User: How does a small protein grip a surface where greasy valines alternate with long, positively charged side chains? The target is an ATP-dependent zinc protease from Pseudomonas, possibly a single domain of it, and the minibinder has 82 residues.

Target sequence: MKSAVFFILSTALVAPVMARADDLPVYGWVEEVNIYPEGVPVKAKLDTGALTSSMDARNIEYFEKDSQRWVRFDVFVKNSDTGQESEQEFERVLLRKVKVRGAGGADSRPVVQMQICIGNQLLNEEFSLRNRKNMIYPVLVGRKSLKHVGPVDVSKKYTREPECNV

Starting binder: PSYFYLEYDDNFTPKEKEIIEKTFEKYKKQYERLEQMLKRGEISEEEFEDLADALIERFFDELYERLQEYEDEESEEDDDDQ

In silico complex, binder last:
């Protein structure tokens, strides 16, 4: 008498991983980011209270190159752990500028495009430039950008290292 | 008279210029109130600077929100009917 042996082969490869918008990574209210193409590491405040993104910029100069308007500016960074200070110079095409004048002088908001890496996300976003008096968090990411980034957990900081494939 | 003035690039469209001007007028009134408070000694010069900076930040936030709303509305419309 021969016994019938049934082999059942289960295939467990049926569950595709689908990217869902509501599954975006959760970040802290501050994160480290890299500015491209220079590869400059900076700290960013992820600020749901601000609509637009901004960058703490000093020594703002306007110039023409290749029949386009450009802006040159410095970003000063102070490492909160070591006290180390650094100055990073950037040049970008000037997208637009709105200026107000008050009793204390002029307040300009030039806008440039900056490429930033946060987590594994490489974003190309508009930033207004102004002296924010914030050398520790010189980058502020506003709601217009955060809708592409993910939810913000106000109880967390530095949840991810920037790791973009570039 | 207020010393709070607006300047902007000439490459904005007429509709964008309207949005900028209308938004600015809203914030100009608030800035004028701060100037009067300073003149009357109700706030210090340091307090005025802090409040004015916050006001200007809100102006730019609202301005760029309204410009974005305009861009979104324009991209949602089909080509103009003839």

Expert: It must cover nonpolar patches while accommodating the charges beside them. All structures and binding outcomes here are computed, not measured. The binder starts with its strand hydrogen-bonded to the backbone of target K97, K99 and R101, and its two helices over target V98 and V100. Each candidate is compared with the parent sequence, the best design so far.

User: What does F4Y+F24E+F60L do?

Expert: Predicted binding is weaker. In the parent sequence, all three phenylalanines touch target V100, and F60, on the second helix, also reaches V98 and R109. The candidate has no reliable pose. Adding polarity and shrinking a ring plausibly spoil this nonpolar cluster, but no single edit can be blamed.

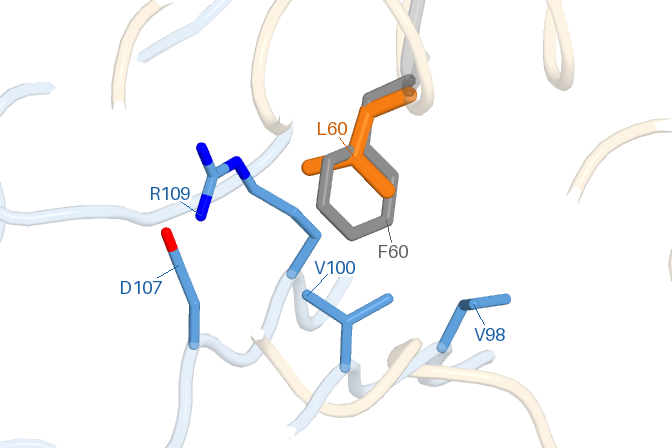
F60L laid onto the parent pose near target V98, V100, D107 and R109, with the old side chain gray, the new one orange and target residues blue. These views use one predicted model apiece and draw its polar contacts as dashes; the description keeps to bonds found in a majority of the models.

User: And Y31L+F59L+L63K?

Expert: It scores below the parent sequence. Binder Y31, on the first helix, hydrogen-bonds to the backbone of target A103, which leucine cannot do. F59 covers target V98 and V100, and L63 meets V98, where lysine's charge may be unwelcome. With no dependable pose, these remain inferences.

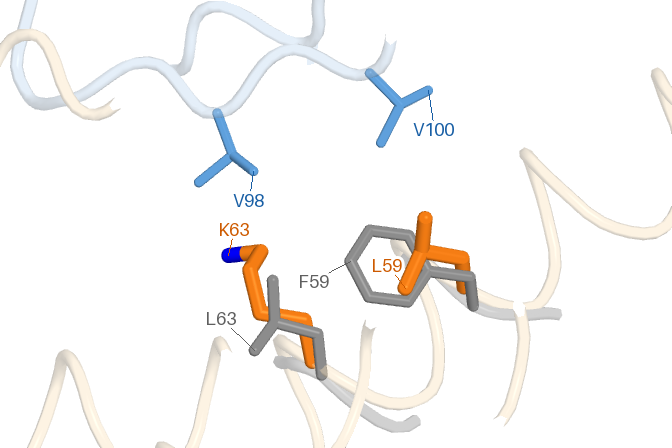
L63K and F59L laid onto the parent pose beside target V98 and V100.

User: What about L6F, in the binder's strand?

Expert: This is a poorer predicted binder. L6 only grazes target V98, K99 and V100, yet with phenylalanine the model cannot place the binder confidently. A rigid ring may be too bulky here.

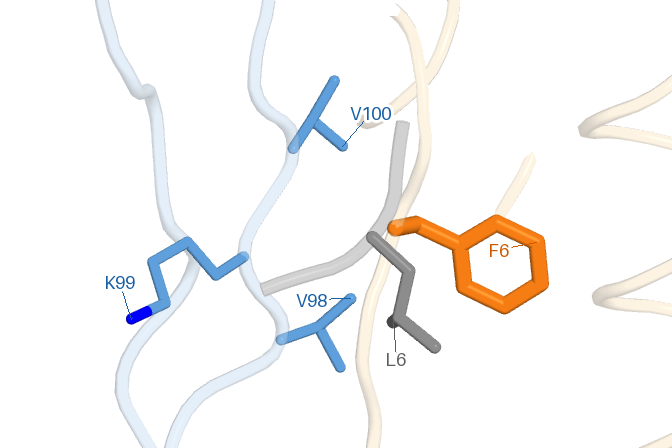
L6F near target V98, K99 and V100.

User: How does L6M compare?

Expert: It scores about level with the parent sequence. Methionine rests against target V98, and its flexible chain may fit where a ring does not. The leucine stays.

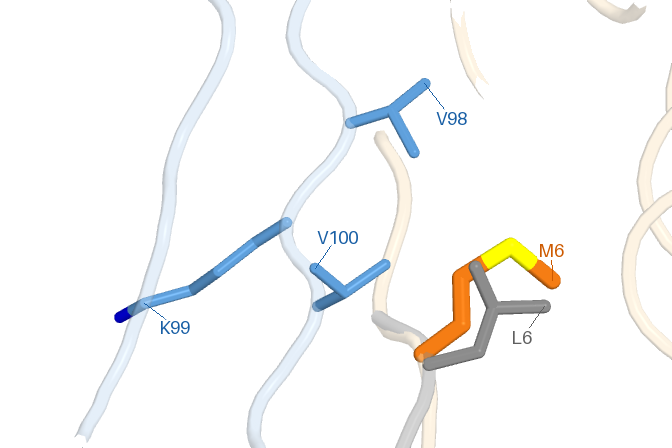
L6M near target V98, K99 and V100.

User: What happens with Y8F?

Expert: Predicted binding is essentially unchanged. Without its hydroxyl, this strand residue leaves target V98 and just brushes K97, while binder E71 gains a salt bridge with target R96. The edit is not kept.

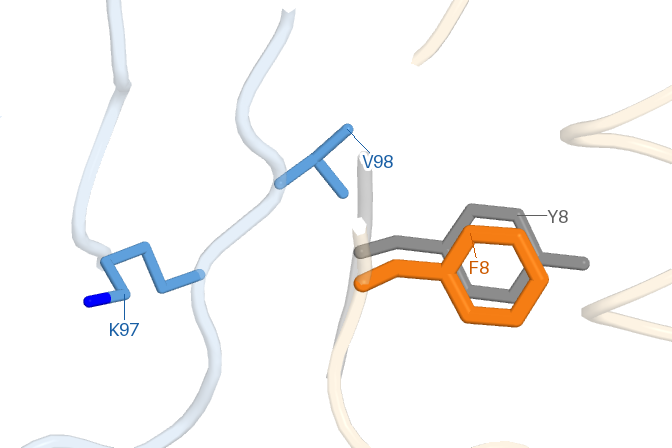
Y8F beside target K97 and V98.

User: And Y5E?

Expert: The edit is computed to be favorable and joins the parent sequence. The backbone hydrogen bond to target R101 survives, while the ring's contact with that arginine goes. No new salt bridge appears, so the contacts don't explain the gain, though negative charge may suit this basic strand.

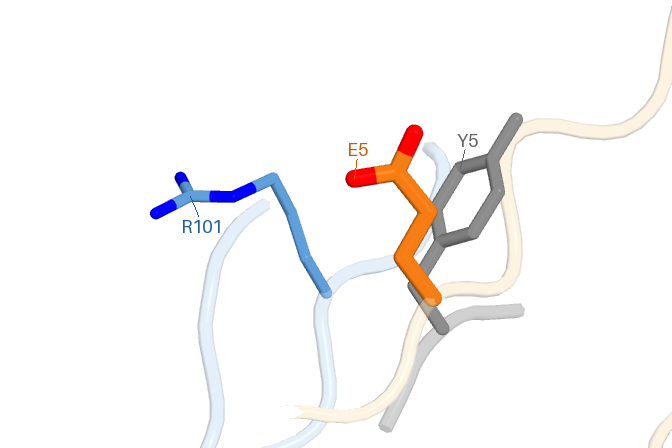
Y5E beside target R101.

User: What comes of F12Y+Y64E+E71Y?

Expert: It scores far above the parent sequence, and all three edits carry forward. In the binder's loop, Y12 retains the contacts with target R96 and V98 and adds K97. On the second helix, position 64 trades contacts with target R109 and V111, including a hydrogen bond to the R109 backbone, for a salt bridge with R130. Binder E71 sits near the like-charged target E126, whereas Y71 lies against target L51.

Elsewhere, binder Y31 and E49 gain contacts around the target's glycine-rich turn, while E65 leaves target L51 and Q68 leaves K144. Better charge matching and new nonpolar contact may both help, but the credit cannot be divided.

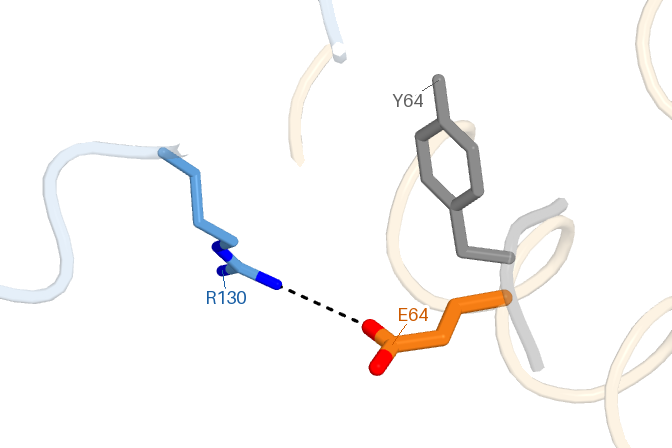
Y64E and target R130, with the old binder laid onto the new pose.

User: What does Y8I do?

Expert: By the model, it is about as likely to bind, and is not adopted. Isoleucine only skims target K97, and both it and binder L63 lose touch with V98, while binder D9 and N11 gain contacts with target K97 and R96, respectively. Position 8 seems not to need a ring.

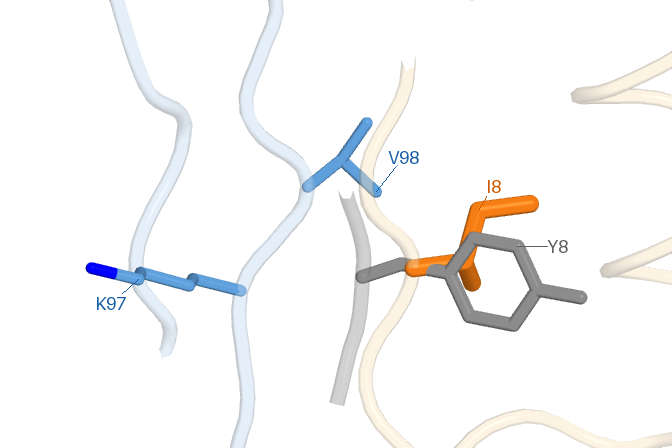
Y8I beside target K97 and V98.

User: How about F4L+F24L+E57I?

Expert: Predicted binding is far weaker. Both phenylalanines contact target V100, but L4 hardly reaches it and L24 makes no lasting target contact. Position 57 has none before or after, and binder D53 loses target G104. The smaller leucines probably leave V100 poorly covered, although E57I could contribute.

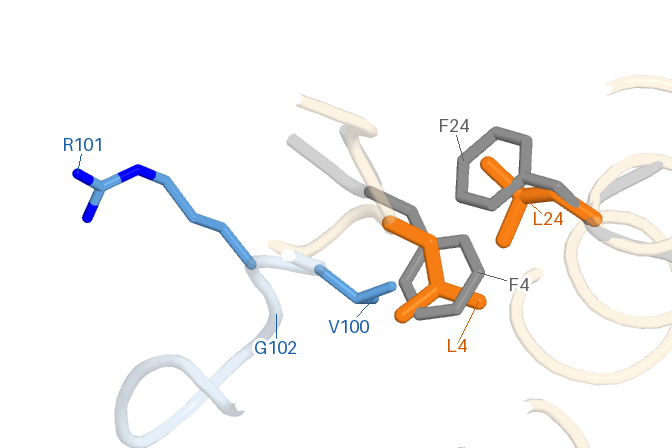
F4L and F24L near target V100, R101 and G102.

User: And Y3P, near the binder's N-terminus?

Expert: It scores much like the parent sequence, which stays. Either residue only brushes target R101 and G102, so the ring seems to add little. Binder I56 picks up contact with R101, to no evident benefit.

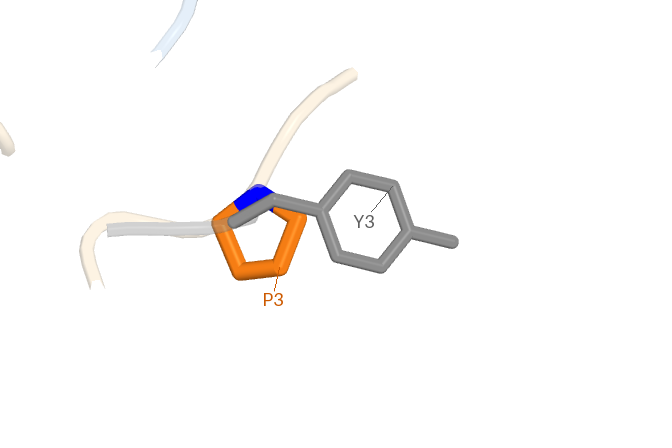
Y3P, with no target residue close enough to be drawn.

User: What does D53M do, on the second helix?

Expert: This is a better predicted binder and becomes the parent sequence. Aspartate touches target G104, while methionine extends across G104 and G105, and binder A52 gains contact with target A103. Glycines leave their backbone exposed, and a long, uncharged side chain plausibly lies against it more comfortably than a carboxylate.

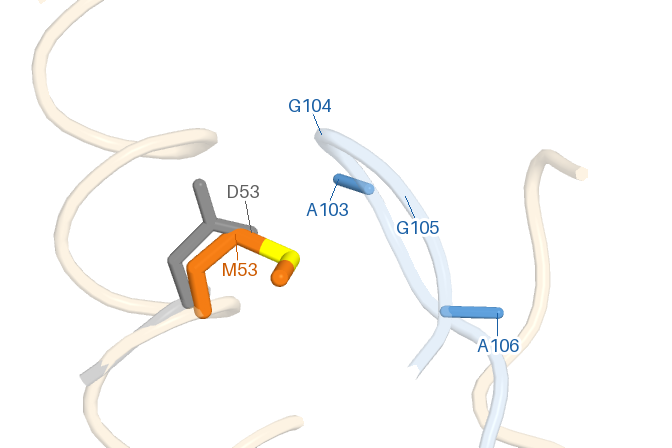
D53M beside target A103, G104, G105 and A106.

User: What about P1Q+Y3P+Q68E?

Expert: Together they are computed to be roughly neutral, and none is kept. Binder position 1 has no persistent target contact either way, and position 3 stays at the fringe of target R101 and G102. E68 retains glutamine's contact with target L51 and adds a salt bridge to R143.

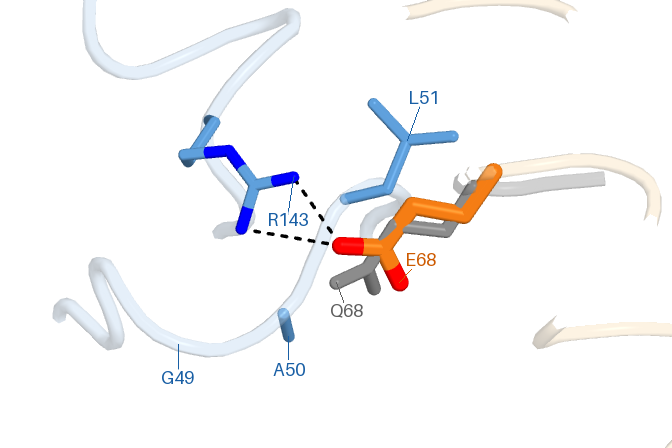
Q68E near target G49, A50, L51 and R143.

User: And F24K?

Expert: The model makes it far less likely to bind. F24 reaches from the first helix to target V100, and with lysine no trustworthy pose emerges. This edit isolates the position, suggesting that a charge is a poor substitute for the ring against valine. The losses with glutamate and leucine here are consistent with that ring mattering, though they involve other edits.

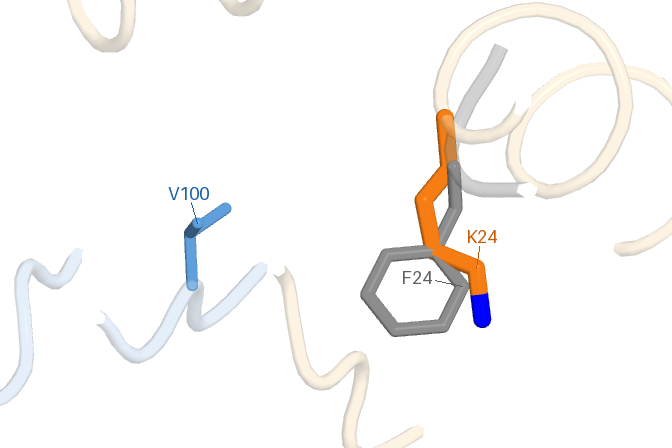
F24K beside target V100.

User: What does Q68E do alone?

Expert: Predicted binding stays about the same, so glutamine remains. Glutamate again touches target L51 and pairs with R143. The attraction may only offset the cost of taking those charges partly out of water.

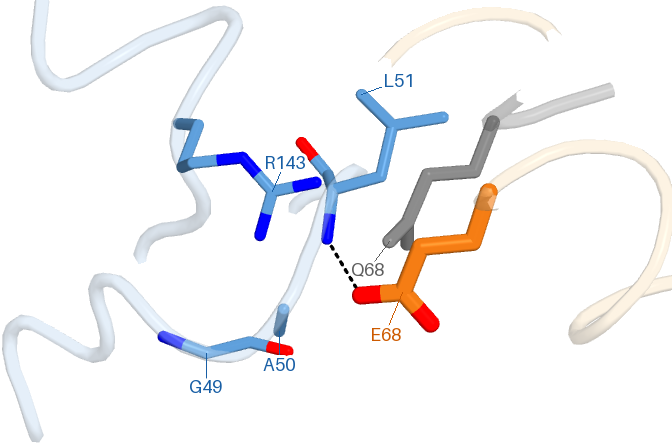
Q68E alone, near target G49, A50, L51 and R143.

User: How does F4P+F59E+D61E fare?

Expert: It is computed to be strongly unfavorable. The edits remove binder F4 from target V100 and put a carboxylate where F59 covers V98 and V100. Binder D61 only grazes target R130. The pose is too uncertain to read, so losing the rings is a likely cause, not an isolated one.

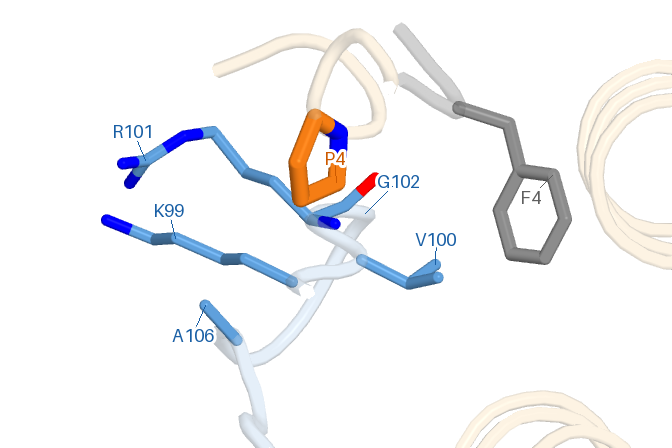
F4P laid onto the parent pose near target K99, V100, R101, G102 and A106.

User: And E49D?

Expert: It scores on a par with the parent sequence and is not retained. Both acids, on the binder's second helix, touch target A103 and G104, so the shorter chain seems to reach well enough.

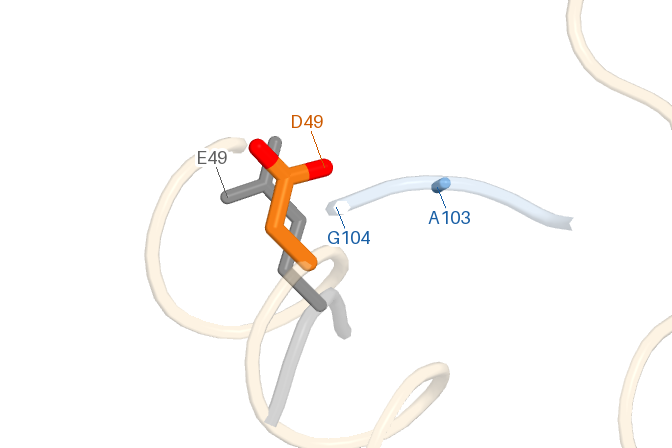
E49D beside target A103 and G104.

User: Which design is best overall?

Expert: The one carrying Y5E+F12Y+D53M+Y64E+E71Y. It is a far better predicted binder than the start, and its modelled interface is confident.

Final binder: PSYFELEYDDNYTPKEKEIIEKTFEKYKKQYERLEQMLKRGEISEEEFEDLAMALIERFFDELEERLQEYYDEESEEDDDDQ

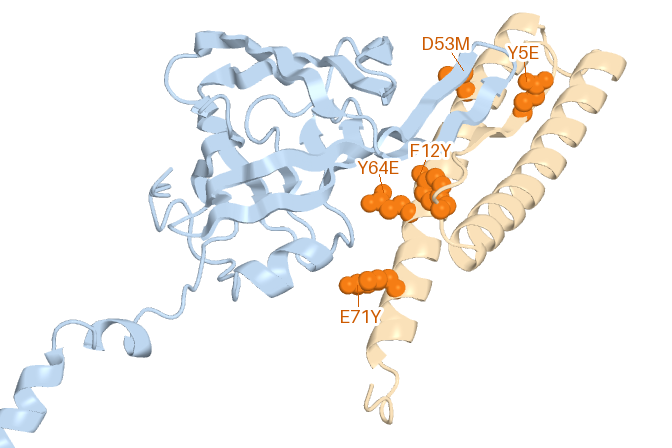
The whole final complex, with the target pale blue, the binder pale orange and side chains that differ from the start as orange spheres.

User: What does this target want from a binder?

Expert: The predictions favor a strand that pairs through binder E5, E7 and D9 with the backbone of target R101, K99 and K97, with D9 also forming a salt bridge to R69. They favor nonpolar cover for target V98 and V100 from binder F4, F24, F59 and F60, supported by I56 and L63. Of those rings, only F24 is tested alone.

At the target's glycine-rich turn, they prefer methionine to aspartate at binder position 53, with Y31 hydrogen-bonding nearby. Y12 against target R96 to V98, Y71 against L51, and E64 are favored as a set, although E64's salt bridge is not a steady feature of the final model. Binder positions 3, 8, 49 and 68 tolerate the substitutions tried.

The predictions argue against phenylalanine at binder position 6, and against smaller or charged replacements for the rings over the valines. An added salt bridge does not guarantee stronger predicted binding.